# Side-chain replacements in a minibinder against a KaiC-like protein

The target was the KaiC-like domain-containing protein from Methanofollis.

Target sequence: MEREDRRSTGLVGLDLALEGGIPKGAVILVVGNPLNGLDLFARQFWQIEEEKSDGGTYLILDGDPLEGMIDVREKKLGQFGDLMQGERVVVDSLSTLILDHGLDAALDLIRQAQDYARREGANVLCTLYEGLHSPIEEIRLFRAADGYFELRQQIDGSEVQRKMGIFKMKGLDLPNQLVPYNITAEGLELSTTKRVV

Starting binder sequence: HPGLSPAEREYLEAKQRGLDLVAAVLQQIGKLIREAGERGRPVSPADRRIMLDLLRNLIKQLRRQFPRDPEMQRIIRALEAIRAAVQ

The predicted pose of the binder on its target:
């Protein structure tokens, strides 16, 4: 079995579920909300290790920029591709782009991100909010993306259960997996489904 | 297992999750080595990178989470030895 070059997500459990990491050149869409750690996941992907960071780009529409992020609220959509630099790029959020400019414009941005990622051997992560888009819109986004992950939260009795669904990842055979995770002071921590005996 | 405090219980649960990750990482490394052997070839550069990334991230996480736990420190040293052998 020969694998394409992989980029670590910085999260051991996710890398295990992806059989090593994200294929380089892939654009990933991640669905969630602030209560299930969507922004934390995006930030961890962007800056997983300072000593080994080759620089990345965080394009932010949703909120005030933190240090190093690029505020794109006033920039034209056609400029986004030119702003992408480095191996780890985030668009936060694609949902806001869809609401402001429509689905077709967001799909065009995904194509620009795919062109960039393939050319540079980079990865681009675009965030989406759960519940904002119609099922037809979600199908079109799913088909366009190289990867499609969902952060799911479920309250079961007095406990919150969180799982990351890995529903698409080009280059992997049927990755339909639900991986438990926790939100910690250090960020997201993914578990494994196997138990040490 | 009942602990004396919620904090102690949380620590033991985190430690168990860490041990489960150690086992899963070693299992994945073993799988990649076995696959290479079935092909009569050395582990590919791409698969070696996967092994190194898993070990690097696991060691970093265990050091951060369990900096003064003697059992975990012994495990970290073993993982470091494996990392050196993979390189």
């Amino acid at each position: 079995m020969e694998r394409e070059d992989r980029r670590s997500t910085g999260l051991v459990g996710l890398d295990l579920a992806l059989e090593g990491g994200i294929p380089k050149g892939a654009v990933i869409l991640v669905v969630g909300n602030p209560l299930n750690g969507l922004d934390l996941f995006a930030r961890q992907f962007w800056q997983i290790e300072e000593e080994k960071s080759d620089g990345g780009t965080y394009l932010i529409l949703d909120g005030d920029p933190l240090e190093g992020m690029i505020d794109v609220r006033e920039k034209k959509l056609g400029q986004f591709g030119d702003l992408m630099q480095g191996e780890r790029v985030v668009v936060d959020s694609l949902s806001t782009l869809i609401l402001d400019h429509g689905l077709d414009a967001a799909l065009d941005l995904i194509r620009q991100a795919q062109d960039y990622a393939r050319r540079e051997g980079a990865n681009v992560l675009c965030t989406l909010y759960e519940g904002l888009h119609s099922p037809i819109e979600e199908i079109r986004l799913f088909r366009a993306a190289d990867g499609y992950f969902e952060l799911r939260q479920q309250i079961d009795g007095s406990e919150v259960q969180r799982k990351m669904g890995i529903f698409k990842m080009k280059g992997l055979d049927l990755p339909n997996q639900l991986v438990p995770y926790n939100i910690t002071a250090e960020g997201l921590e993914l578990s494994t489904t196997k138990r040490v005996v | 297992h009942p602990g004396l405090s919620p904090a102690e219980r949380e620590y033991l649960e985190a430690k168990q999750r860490g041990l489960d990750l150690v086992a899963a990482v070693l299992q994945q490394i073993g799988k990649l080595i076995r696959e290479a052997g079935e092909r009569g070839r050395p582990v590919s550069p791409a698969d070696r990178r996967i092994m190194l990334d898993l070990l690097r991230n696991l060691i970093k996480q265990l050091r951060r989470q369990f900096p003064r736990d003697p059992e975990m420190q012994r495990i970290i040293r073993a993982l470091e030895a494996i990392r050196a052998a993979v390189q």

All structures and binding effects described here were computed, and would need experiments to confirm them.

## 1. Q to F at position 28

Against the starting design, Q to F at position 28 was predicted to give a better binder. In the binder's first helix, Q28 had rested against target L16; phenylalanine kept that contact and also reached target E19. The ring probably covered the leucine and the glutamate's nonpolar stem better than an amide could. This variant became the parent.

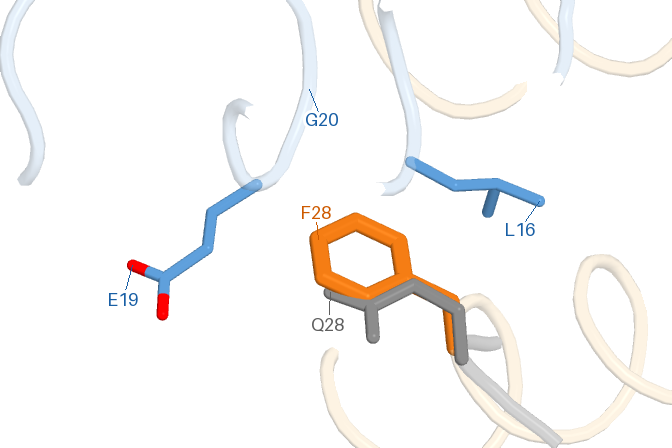
Q to F at position 28, with the old side chain in gray, the new one in orange, and target L16, E19 and G20 in blue. Here and below, any dashes link polar atoms that lie close in one sampled model; the text goes by what most predictions agree on, which may be fewer bonds.

## 2. Q to E at position 27

The replacement of Q by E at position 27 was computed to be affinity-enhancing. Although the starting model showed a hydrogen bond from this first-helix glutamine to target K194, neither side chain held a persistent contact when the two designs were compared. The contacts therefore left the gain unexplained. E27 was carried forward.

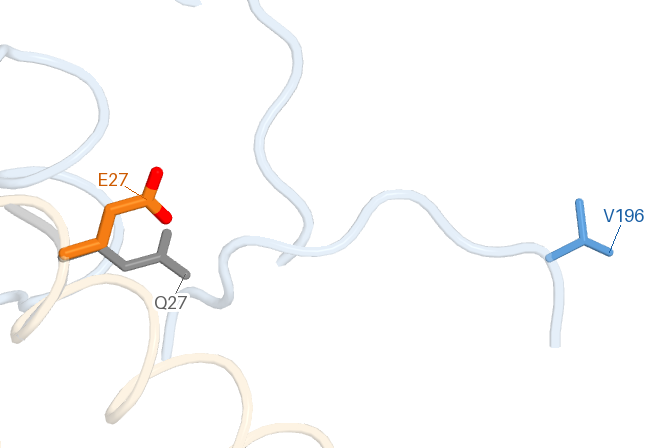
Q to E at position 27, shown with target V196.

## 3. F to Y at position 28, D to F at 47, N to I at 57

With F to Y at position 28, D to F at 47 and N to I at 57, the variant was predicted to bind much less strongly than the parent. Y28 preserved the ring's packing and added a hydrogen bond to target R3. On the binder's second helix, F47 lay against R3 where aspartate had formed a salt bridge, and A46 newly met target E4. I57 gave up a hydrogen bond to target S8, stayed against G10 and reached V12. Trading polar partners for hydrophobic ones may have been costly, but no single replacement could be blamed. The parent was kept.

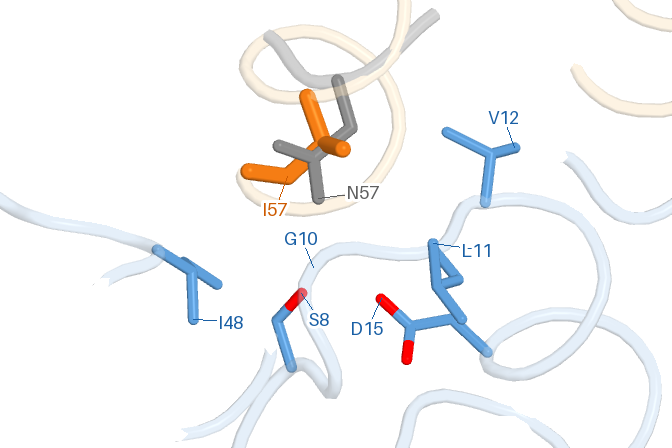
N to I at position 57, with target residues including S8, G10, V12 and D15.

## 4. K to R at position 60

Grafting K to R at position 60 onto the parent left its predicted grip on the target about the same. This second-helix lysine had formed a salt bridge with target E49. Arginine instead hydrogen-bonded to the backbone of target G10 and leaned on target E50, apparently an even exchange. K60 stayed.

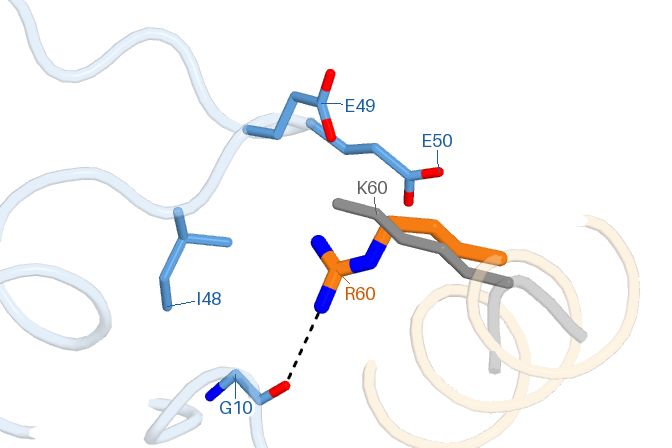
K to R at position 60, beside target G10, I48, E49 and E50.

## 5. I to Q at position 50

When I to Q at position 50 was examined, modelled binding was greatly diminished. From the second helix, I50 had packed against target R6 and G20. Glutamine kept R6, lost G20 and hydrogen-bonded to target R3, which gained a contact with binder L32 but lost its salt bridge to binder E35. Glycine leaves its backbone open to close packing, and a polar amide probably suited that surface poorly. The replacement was dropped.

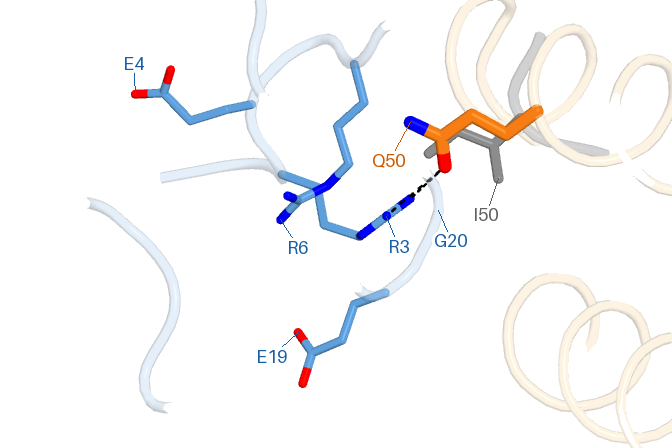
I to Q at position 50, with target residues including R3, R6 and G20.

## 6. V to Y at position 25

Relative to the parent, V to Y at position 25 was predicted to make a far poorer binder. The first-helix valine had touched target L16; tyrosine added packing and a backbone hydrogen bond with target V12. Binder K31 gained a salt bridge to target E19, and binder I50 and L54 reached target R3 and D15, respectively. However, binder D53 and N57 lost their packing on target S8 and G10, suggesting that the bulky ring unseated the neighboring helix. V25 was retained.

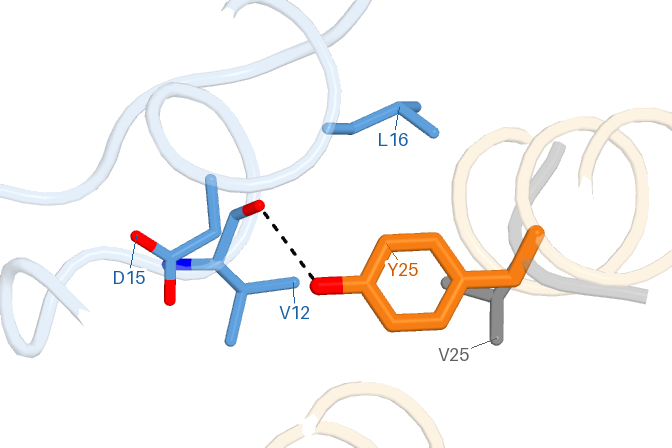
V to Y at position 25, beside target V12, D15 and L16.

## 7. D to E at position 20, N to G at 57, Q to R at 65

The variant combining D to E at position 20, N to G at 57 and Q to R at 65 was expected to bind about as strongly as the parent. On the first helix, E20 reached target R195 and V196, whereas aspartate had only grazed T192. G57 lost the contacts with target S8 and G10, and R65, on the second helix, lost a hydrogen bond to target E189. Binder L54 and Q61 gained packing on target D15 and E189, while binder L21 left target T192. Gains and losses may have cancelled, and the parent stood.

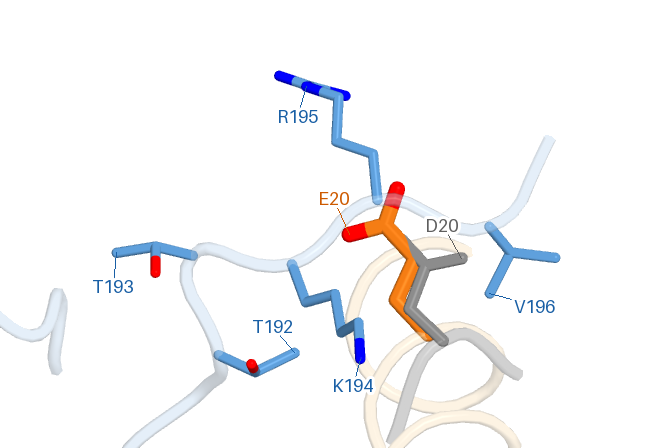
D to E at position 20, alongside target T192 through V196.

## 8. R to Q at position 49

R to Q at position 49 was classed as roughly neutral for predicted affinity. The starting model had placed this second-helix arginine in a salt bridge with target D5, near the like charge of target K24. In this comparison neither arginine nor glutamine engaged the target consistently, so that bridge probably contributed little. R49 remained.

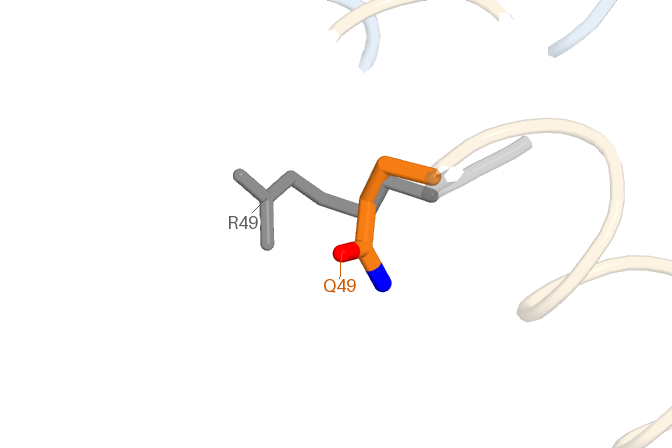
R to Q at position 49, with no target residue near enough to draw.

## 9. I to D at position 50

Introducing I to D at position 50 sharply loosened the binder's predicted grip. Aspartate kept contact with target R6 and formed a salt bridge with target R3, while binder R17 gained one with target E189. Yet the packing on target G20 and the bridge from binder E35 to R3 disappeared, as they had with glutamine. The new charge seemed to compete for an arginine that already had partners, while sacrificing a nonpolar fit. I50 was kept.

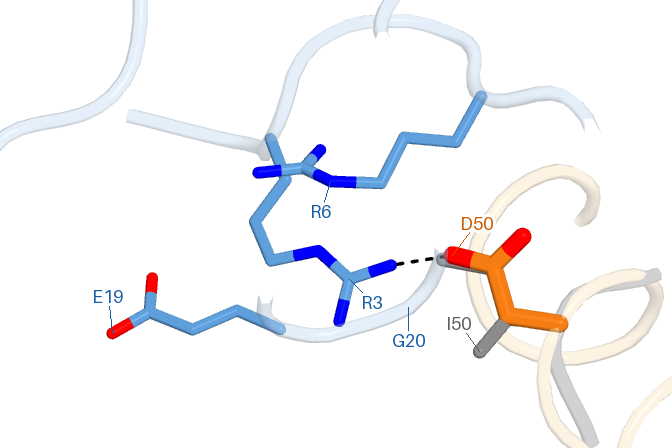
I to D at position 50, among target R3, R6, E19 and G20.

## 10. E to A at position 13

E to A at position 13 enhanced computed binding. Neither residue at this first-helix site made a lasting contact with the target, so the contacts offered no explanation. Removing a negative charge might have eased long-range repulsion from the target's acidic residues, although adding one at position 27 had helped. The variant became the parent.

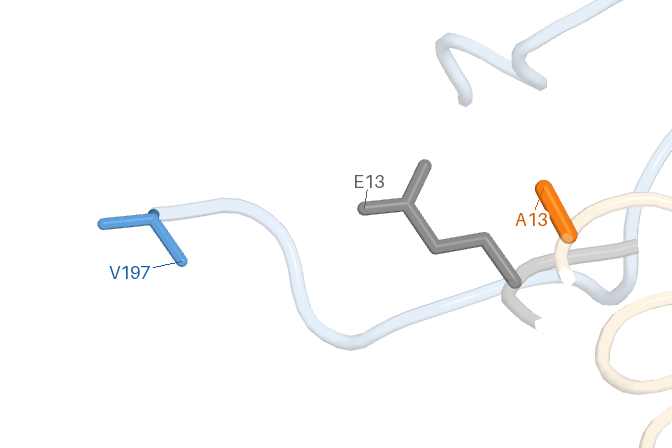
E to A at position 13, shown with target V197.

## 11. R to F at position 17, L to A at 32, R to A at 56

Together, R to F at position 17, L to A at 32 and R to A at 56 were predicted to leave a much poorer binder than the parent. F17, in the first helix, exchanged a salt bridge with target E189 for packing on L190 and S191. The alanines removed a glancing contact of binder L32 with target R3 and the packing of binder R56 on target E50. Binder R64 gained a bridge to target E186, but binder L21 lost target T192. Removing two arginines facing glutamates plausibly hurt, though the effects were not separated. None was adopted.

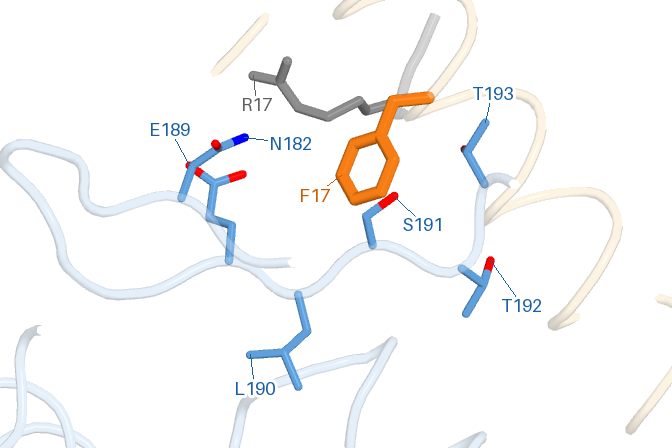
R to F at position 17, with target residues including E189, L190 and S191.

## 12. Q to N at position 61

Q to N at position 61 was computed to be affinity-reducing. The second-helix glutamine had hydrogen-bonded to target E189, whereas asparagine merely brushed target V12. Both carry an amide, so the likely problem was reach: asparagine is one methylene shorter. Q61 was preserved.

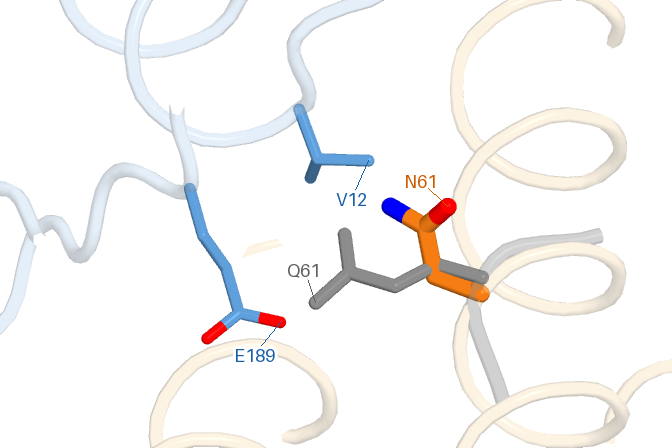
Q to N at position 61, beside target V12 and E189.

## 13. K to E at position 60

The variant with K to E at position 60 was predicted to bind less strongly than the parent. In this parent the lysine only skimmed target E49 and E50. Glutamate made no stable contact, and binder R64 lost its packing on target E186. Since arginine had been tolerated here, repulsion from the target's acidic loop was a reasonable explanation. The parent was unchanged.

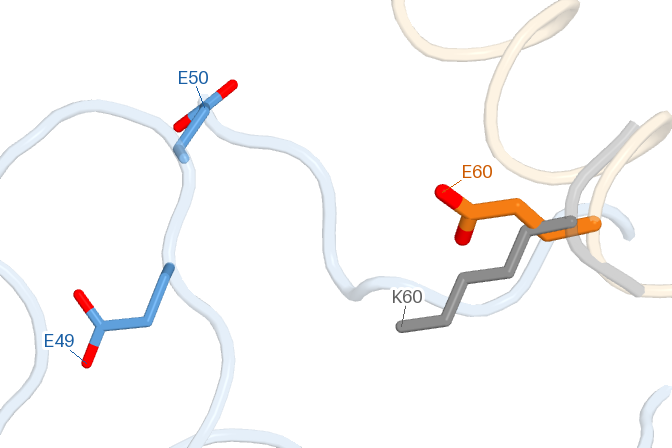
K to E at position 60, beside target E49 and E50.

## 14. V to W at position 25, I to S at 50, L to A at 54

Grafting V to W at position 25, I to S at 50 and L to A at 54 onto the parent greatly loosened its predicted grip. In the parent, V25 and L54 met target L16 from separate helices, and I50 covered target R6 and G20. The variant could not be placed reliably on the target, so its contacts were unknown. Enlarging one nonpolar side chain while shrinking two probably spoiled their joint fit. All three replacements were discarded.

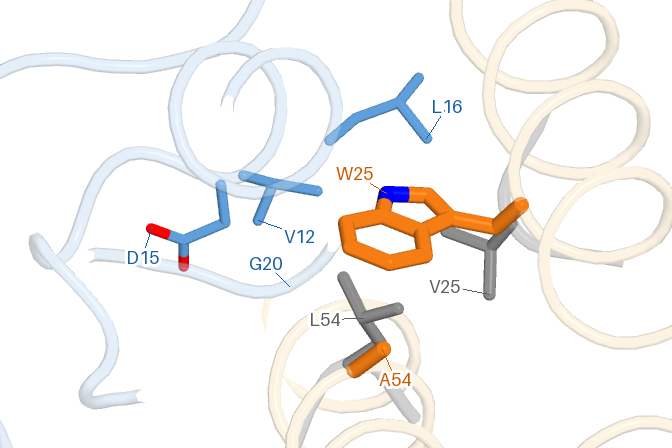
V to W at position 25 and L to A at 54, with target V12, D15, L16 and G20.

## 15. G to A at position 30, D to N at 53, N to D at 57

When G to A at position 30, D to N at 53 and N to D at 57 were examined together, predicted binding was enhanced. N53 still lay against target S8. D57 kept the hydrogen bond to S8 and the packing on target G10, despite the nearby like charge of target D15. Binder R56 gained a salt bridge to target E51. Position 30 had no regular target contact before or after, but alanine generally stabilizes a helix relative to glycine. Either the bridge or a firmer helix could have contributed, and the three replacements entered the parent as a set.

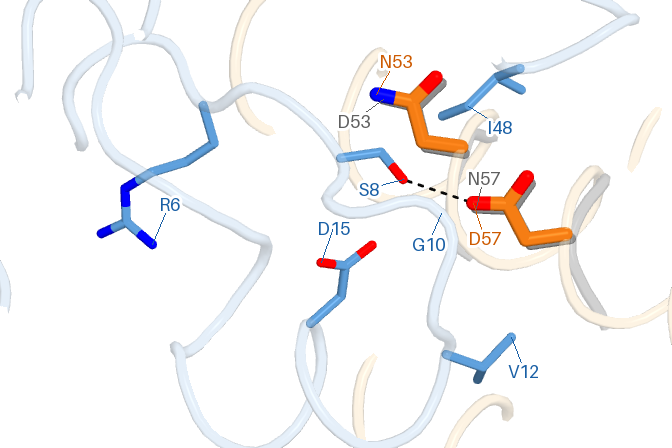
N to D at position 57 and D to N at 53, with target residues including S8, G10 and D15.

## 16. I to F at position 50

Against the new parent, I to F at position 50 was predicted to yield a far poorer binder. The ring kept target G20 and spread over R3, D15 and E19, but left R6. Binder A46 gained contacts with target R3 and E4, while binder V25 lost target L16 and binder F28 lost target E19. Hydrophobicity alone thus seemed insufficient, as the larger side chain apparently disturbed the first helix's packing. I50 again stayed.

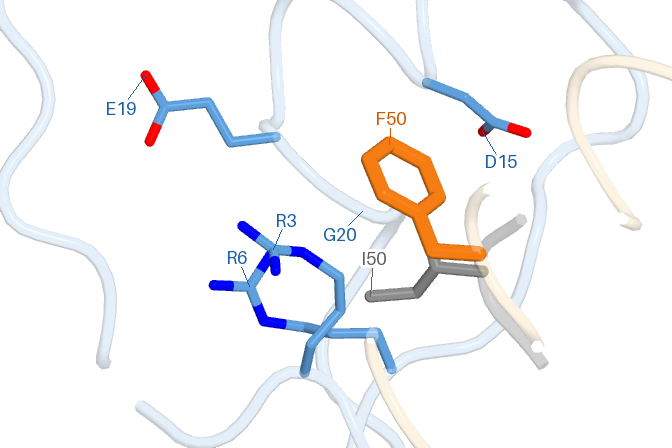
I to F at position 50, among target R3, R6, D15, E19 and G20.

## 17. D to H at position 20, L to Y at 21, L to Q at 32

The combination of D to H at position 20, L to Y at 21 and L to Q at 32 was computed to be strongly affinity-reducing. H20 lost a faint contact with target T192, Y21 shifted from target S191 to G13, L16 and L190, and Q32 hydrogen-bonded to target R3. Binder R64 gained a salt bridge to target E189, but binder R17 and E35 lost theirs to E189 and R3, and binder K60 no longer lay against target E50. Crowding and competition for R3 were possible causes, neither tested alone. The parent was retained.

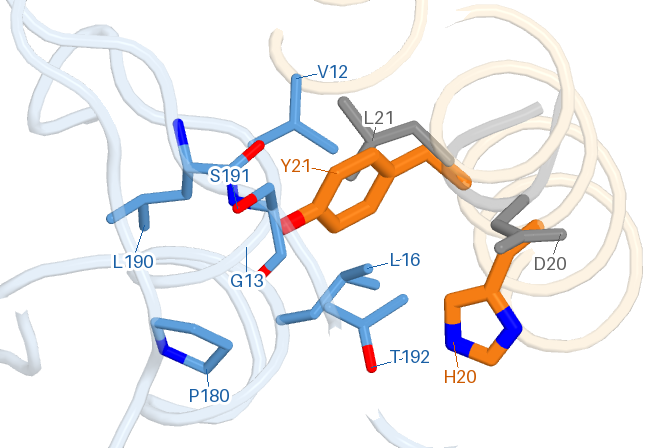
L to Y at position 21 and D to H at 20, with target residues including G13, L16, L190, S191 and T192.

## The resulting design and the target's preferences

Variant 15 was the best overall and was predicted to bind far better than the starting design. It carried E to A at position 13, Q to E at 27, Q to F at 28, G to A at 30, D to N at 53 and N to D at 57, and its interface was modelled with confidence.

Final binder sequence: HPGLSPAEREYLAAKQRGLDLVAAVLEFIAKLIREAGERGRPVSPADRRIMLNLLRDLIKQLRRQFPRDPEMQRIIRALEAIRAAVQ

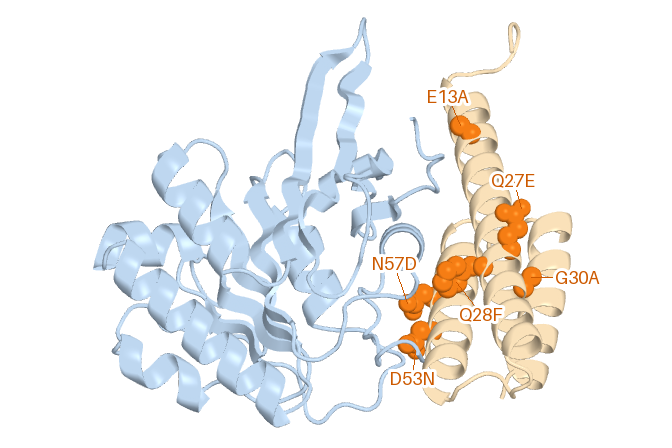
The final complex, with the target in pale blue, the binder in pale orange and the side chains changed from the start as orange spheres.

The predictions favored a closely fitted nonpolar center: binder V25, F28 and L54 around target L16, and binder I50 against target R6 and G20. An aromatic ring helped at position 28, but position 25 preferred compact valine, and isoleucine at 50 far outperformed the polar, acidic and aromatic alternatives tried.

Around that center, they favored complementary polar side chains. Acidic binder E35 and D47 paired with target R3, while basic binder R17 faced target E189, and binder R56 and K60 faced the target's acidic E49 to E51 loop. Asparagine or aspartate at binder position 57 could hydrogen-bond to target S8, and position 61 appeared to need glutamine's length to reach E189.

The models argued against bulky rings at positions 25 and 50, a negative charge at 60 and a shorter amide at 61. They also cautioned against buying new contacts at the expense of established ones: every variant that lost the bridge from binder E35 to target R3 was predicted to bind much more weakly, whatever it gained in return.